Scientist: The target is ParE, the toxin of the type II toxin-antitoxin system parDE.

Target sequence: MYQIFTANPKTEKILRKNIEFKQEIKNKLDKLKENPYKANNAHTLHGELKGKWTCWLGANIRAIYTINEKEKLIIIEAVGTHKIY

Starting binder sequence: NSKKYKKTSPEEAARLLRKLVEAARKGDPEADKYLEELAKYLDPEDQEHLRHAAKHYKPAAKQKGIDSAAAKFFLKQLKAVHAKNFGDIEIQ

Colleague: All the structures and outcomes here are computed predictions, and none is confirmed by experiment.

Scientist: What does Phe74Tyr do, in the binder's fourth helix?

Colleague: That mutant is predicted to bind worse than the start, so Phe74 stays. Both rings rest against target Phe5, and tyrosine adds a hydrogen bond to the backbone of target Thr6. Perhaps burying the hydroxyl costs more than that bond repays.

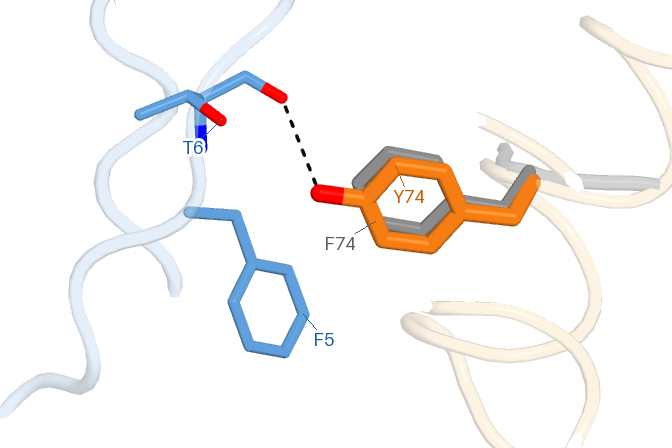
Phe74Tyr beside target Phe5 and Thr6, with the old side chain gray, the new one orange and target residues blue. Here and below, any dashes link polar atoms that lie close in one sampled model; some don't hold up in repeat predictions, and the text doesn't count them.

Scientist: And Ser68Pro, in the loop before that helix?

Colleague: Predicted affinity is lower. Serine only grazes target Glu71, and proline has no lasting contact, but the binder shifts. Its Ala69 now meets target Gln3 and Phe5, and its Lys72 meets target Glu71. Meanwhile, binder Glu48 loses its salt bridge to target Lys13, binder His49 leaves target Pro9, and binder His52 loses its hydrogen bond to target Glu12. A stiffer loop may pull these distant contacts out of line.

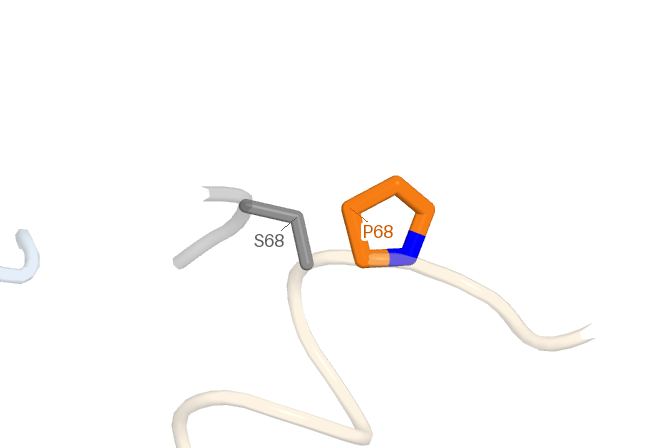
Ser68Pro, with the old binder laid onto the new pose and no target residue close enough to draw.

Scientist: How about His52Asn, in the third helix?

Colleague: The predicted effect is strongly negative. Histidine nestles against target Ala7, Asn8, Pro9 and Glu12, and hydrogen bonds to Glu12 and to target Thr6, including its backbone. The shorter asparagine probably cannot span those partners, though the mutant cannot be placed reliably on the target.

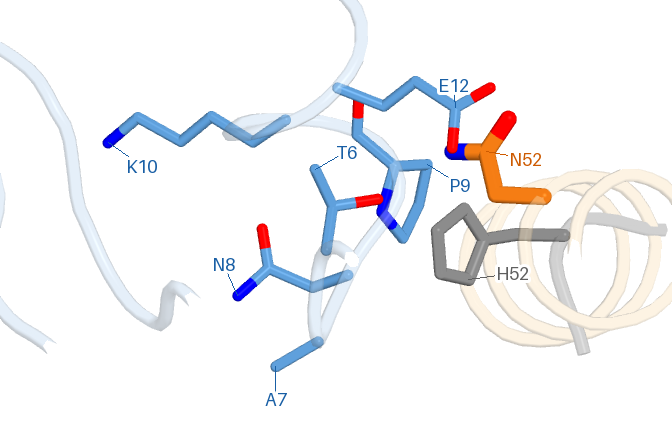
His52Asn laid onto the earlier design's pose, with target Thr6, Ala7, Asn8, Pro9, Lys10 and Glu12.

Scientist: What about a larger ring there, His52Tyr?

Colleague: It is a far poorer predicted binder, again with an uncertain placement, so we keep His52. Tyrosine is aromatic but lacks the two ring nitrogens that let histidine donate and accept hydrogen bonds. I infer that both size and bonding geometry matter here.

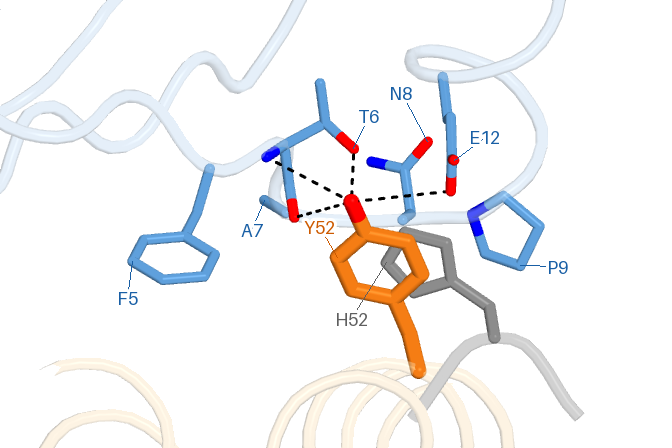
His52Tyr among target Phe5, Thr6, Ala7, Asn8, Pro9 and Glu12.

Scientist: Back in the loop, what happens with Ser68Arg?

Colleague: It is predicted to bind worse. Arginine might seem a natural partner for target Glu71, which serine brushes, but no trustworthy arrangement emerges to support a salt bridge. Since proline also does worse, the loop may prefer a small, adaptable residue.

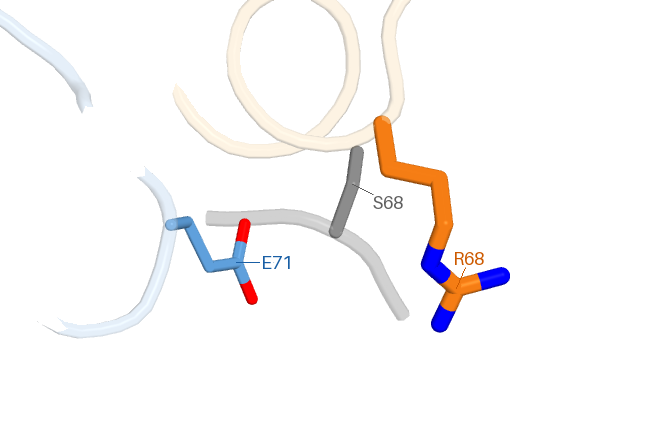
Ser68Arg laid onto the earlier design's pose, near target Glu71.

Scientist: What comes of Leu78Met, in the fourth helix?

Colleague: Predicted affinity is higher, and this mutant becomes the working design. Neither side chain keeps in touch with the target. Elsewhere, binder Ala70 gains contact with target Leu73, while binder Ala69 stops resting against target Glu71. Flexible methionine may let the helix settle differently, but the contacts offer no direct explanation.

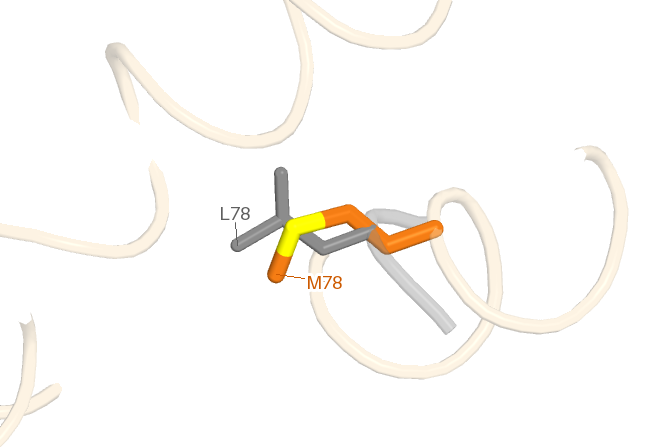
Leu78Met, with no target residue near enough to show.

Scientist: With Met78 in place, how does Phe74Leu fare?

Colleague: It is predicted to bind far worse than the working design. Phenylalanine lies against target Phe5, whereas the leucine mutant's position on the target is unclear. Taken with tyrosine, this suggests that the site favors an aromatic ring without a polar tip, and that being hydrophobic is not enough.

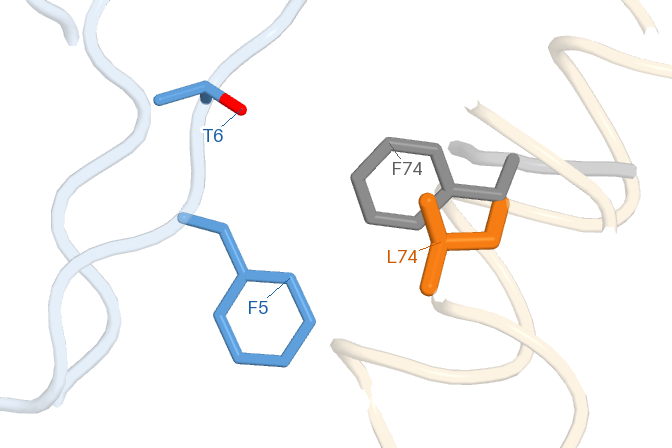
Phe74Leu next to target Phe5 and Thr6.

Scientist: And Glu48Met, in the third helix?

Colleague: Predicted affinity is about the same, so Glu48 stays. Methionine preserves the contact with target Pro9 but gives up the salt bridge to target Lys13. That charge pair appears dispensable, perhaps because water competes for both partners.

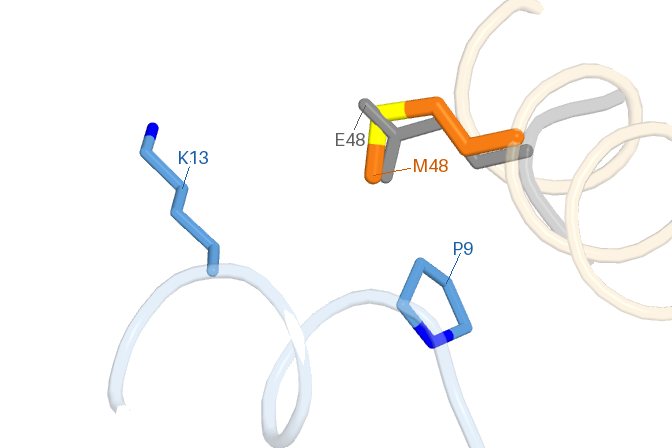
Glu48Met with target Pro9 and Lys13.

Scientist: What does Glu48Phe do at the same spot?

Colleague: That makes a much poorer predicted binder. It too touches target Pro9 and loses the salt bridge, while binder Gln77 gains a hydrogen bond to the backbone of target Ala7. Methionine tolerates losing the bridge, so these contacts don't explain the drop. The broad, rigid ring may be hard to accommodate.

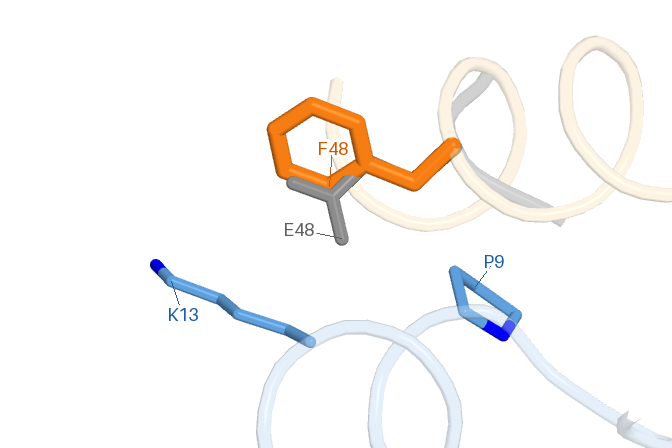
Glu48Phe beside target Pro9 and Lys13.

Scientist: How about the neighboring swap, His49Arg?

Colleague: The predicted effect is roughly neutral, and the swap is not kept. Histidine sits against target Pro9, while arginine only skims it. That contact seems to contribute little.

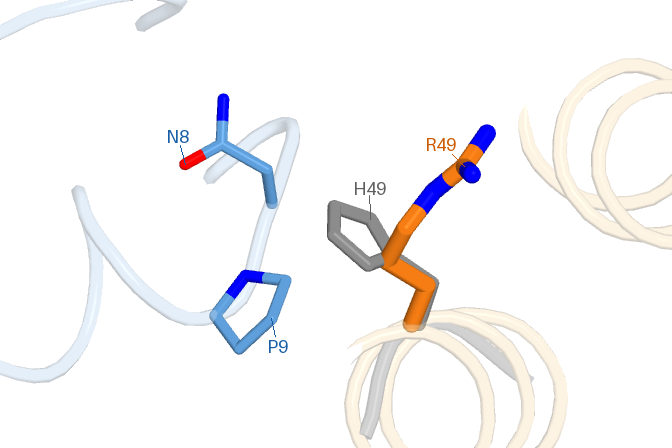
His49Arg near target Asn8 and Pro9.

Scientist: Further along the third helix, what about Pro59Ile?

Colleague: This mutant is predicted to bind better, so Ile59 joins Met78 in the working design. Proline makes no persistent contact, whereas isoleucine reaches target Phe5. Binder Ala60 now touches that ring too, binder Gln63 hydrogen bonds to target Gln3, and binder Lys64 leans against the same glutamine. A branched hydrocarbon suits an aromatic face, and removing proline restores a backbone amide hydrogen that may regularize the helix. Either could account for the gain.

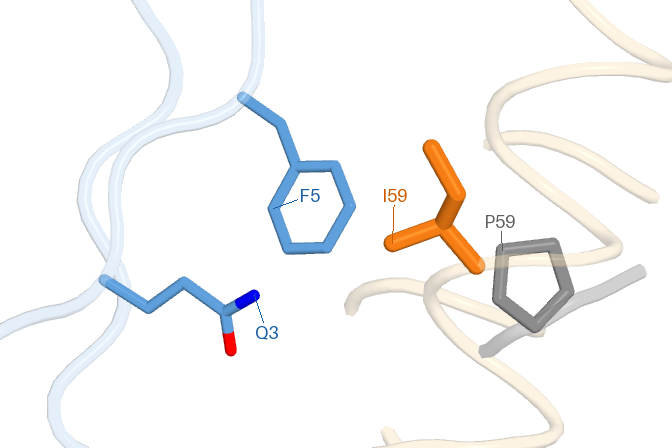
Pro59Ile with target Gln3 and Phe5.

Scientist: What happens with Lys64Met, in that same helix?

Colleague: The predicted effect is positive, and Met64 is carried forward. In the working design, lysine touches target Gln3 and hydrogen bonds to the backbone of target Glu71. Methionine gives up that bond and lies against target Gln3, Phe5, Glu71 and Leu73. An uncharged side chain plausibly suits this partly hydrophobic patch better.

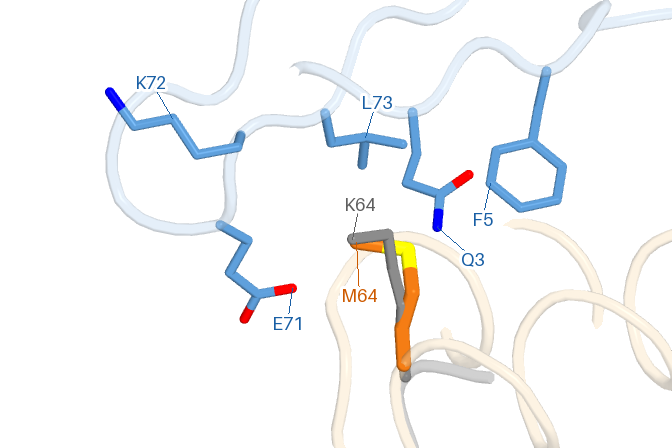
Lys64Met amid target Gln3, Phe5, Glu71, Lys72 and Leu73.

Scientist: And if that position changes again, with Met64Asn?

Colleague: It is predicted to bind about as well, so Met64 remains. Asparagine trades methionine's broad contact for a hydrogen bond to target Gln3. Hydrophobic packing is therefore unlikely to be the only solution here. The bond may compensate, or shedding lysine's charge may be what matters for both.

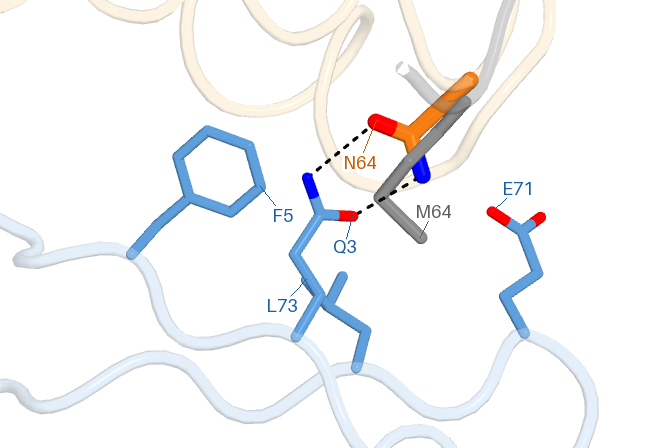
Met64Asn with target Gln3, Phe5, Glu71 and Leu73.

Scientist: How does Ala60Leu fare, a helical turn earlier?

Colleague: Predicted affinity is far lower. Leucine touches target Phe5 as alanine does, and the backbone of binder Ala70 gains a hydrogen bond to target Glu71. However, binder His52 loses a hydrogen bond to the backbone of target Asn8, binder His56 loses one to target Glu12, and binder Met64 parts from target Gln3. The added bulk probably wedges the helix away from its partners, and we keep alanine.

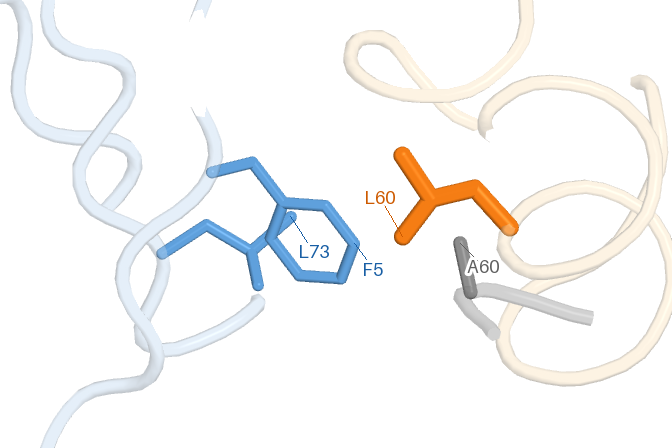
Ala60Leu beside target Phe5 and Leu73.

Scientist: What about Lys40Gln, in the second helix?

Colleague: Predicted affinity is essentially unchanged, and Lys40 stays. Neither residue holds a contact with the target, which is consistent with this charge mattering little to the interface.

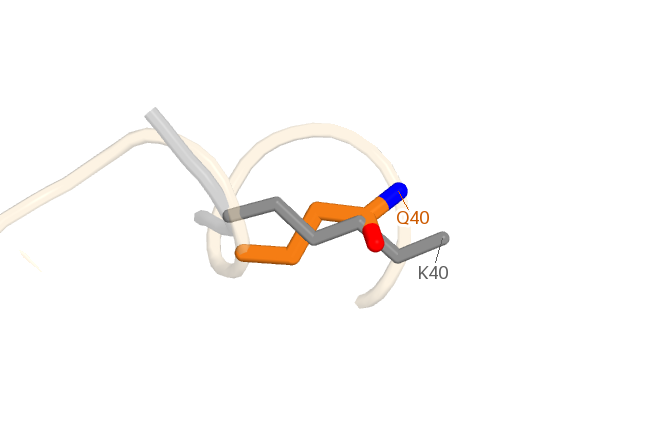
Lys40Gln, with no target residue within drawing distance.

Scientist: Returning to the third helix, what does His49Glu do?

Colleague: It gives a comparable predicted binder and is not adopted. Glutamate rests on target Pro9 just as histidine does. With arginine also tolerated, this position shows no clear preference for either charge.

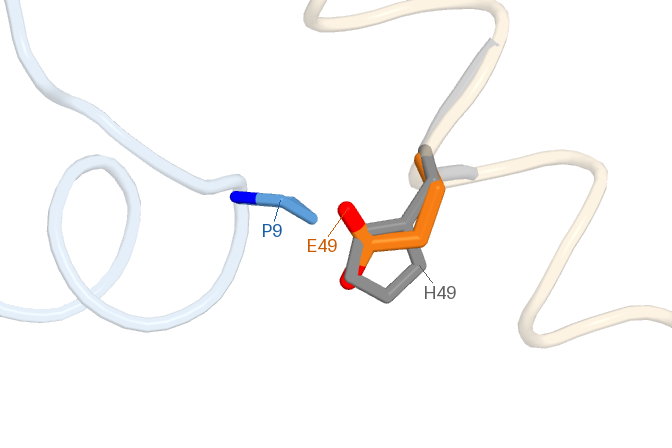
His49Glu next to target Pro9.

Scientist: And Gln63Lys, toward the other end of that helix?

Colleague: The predicted effect is negligible, so Gln63 stays. Glutamine's hydrogen bond to target Gln3 gives way to a glancing touch from lysine. That bond arrives with Pro59Ile, but seems unnecessary for keeping the gain.

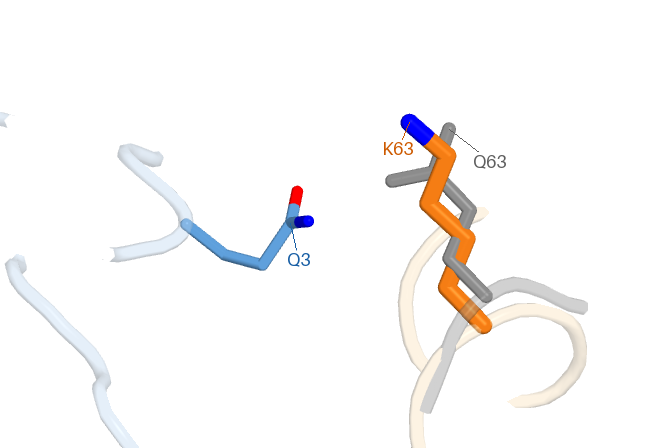
Gln63Lys near target Gln3.

Scientist: What comes of Glu48Leu?

Colleague: It is predicted to bind much like the working design, which keeps Glu48. Leucine maintains contact with target Pro9 without the salt bridge to target Lys13. This echoes methionine, and suggests that phenylalanine's trouble lies in its size or shape.

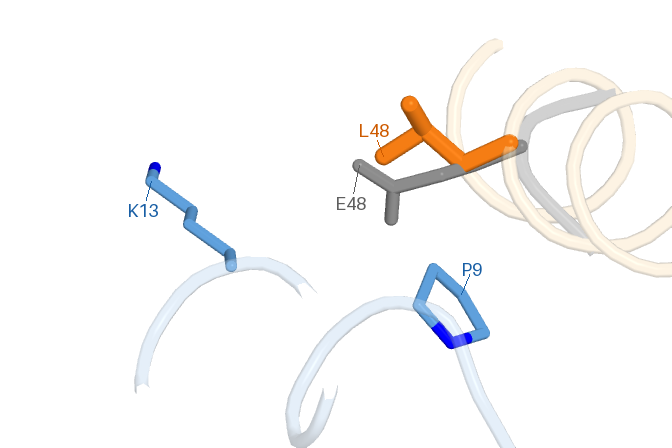
Glu48Leu alongside target Pro9 and Lys13.

Scientist: How about removing a side chain, with Gln63Gly?

Colleague: Predicted affinity hardly moves, and the swap is left out. Glycine loses the hydrogen bond to target Gln3 and makes no stable contact in its place. As with lysine, a bond that looks useful in the structure appears to add little.

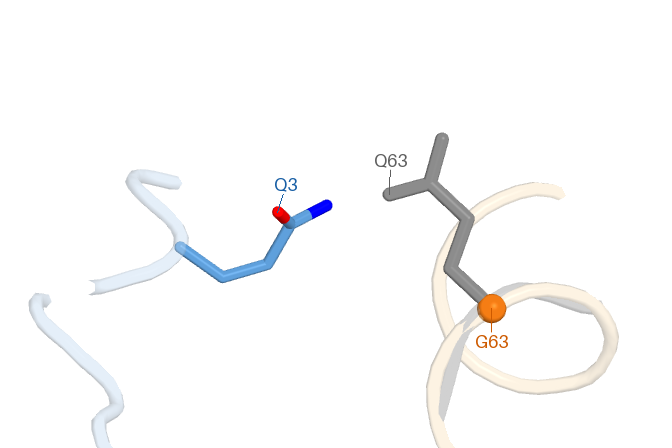
Gln63Gly with target Gln3.

Scientist: Which design comes out best overall?

Colleague: The one carrying Leu78Met, Pro59Ile and Lys64Met. It is predicted to bind far better than the start, and its interface is modelled with confidence.

Final binder sequence: NSKKYKKTSPEEAARLLRKLVEAARKGDPEADKYLEELAKYLDPEDQEHLRHAAKHYKIAAKQMGIDSAAAKFFLKQMKAVHAKNFGDIEIQ

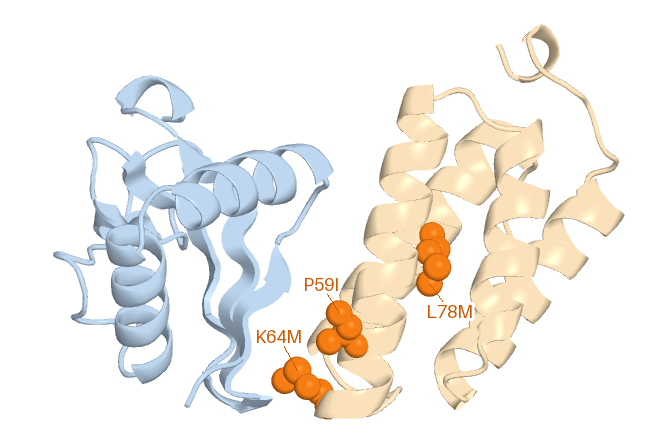
The whole final complex, with the target pale blue, the binder pale orange and the side chains that differ from the start as orange spheres.

Scientist: So what does this target want from a binder?

Colleague: The predictions favor two helices covering a polar site and a hydrophobic patch. At the polar site, they favor histidine at binder position 52, bonding to target Thr6, Glu12 and the Asn8 backbone. Binder Lys55 and His56 also engage target Glu12, though no swap tests them.

Around target Phe5, they favor a close nonpolar fit from the binder: isoleucine over proline at 59, a small alanine at 60 and phenylalanine at 74, along with uncharged methionine or asparagine at 64. Binder Ala70 and Phe73, also untested, extend the contact to target Leu73 and Ile75. Methionine is favored at binder position 78 even without a lasting contact.

Binder positions 49 and 63 tolerate varied side chains, and 48 accepts glutamate, methionine or leucine. The predictions argue against phenylalanine at 48, extra bulk at 60, proline or arginine at loop position 68, and replacing His52 or Phe74, even with residues that look chemically similar.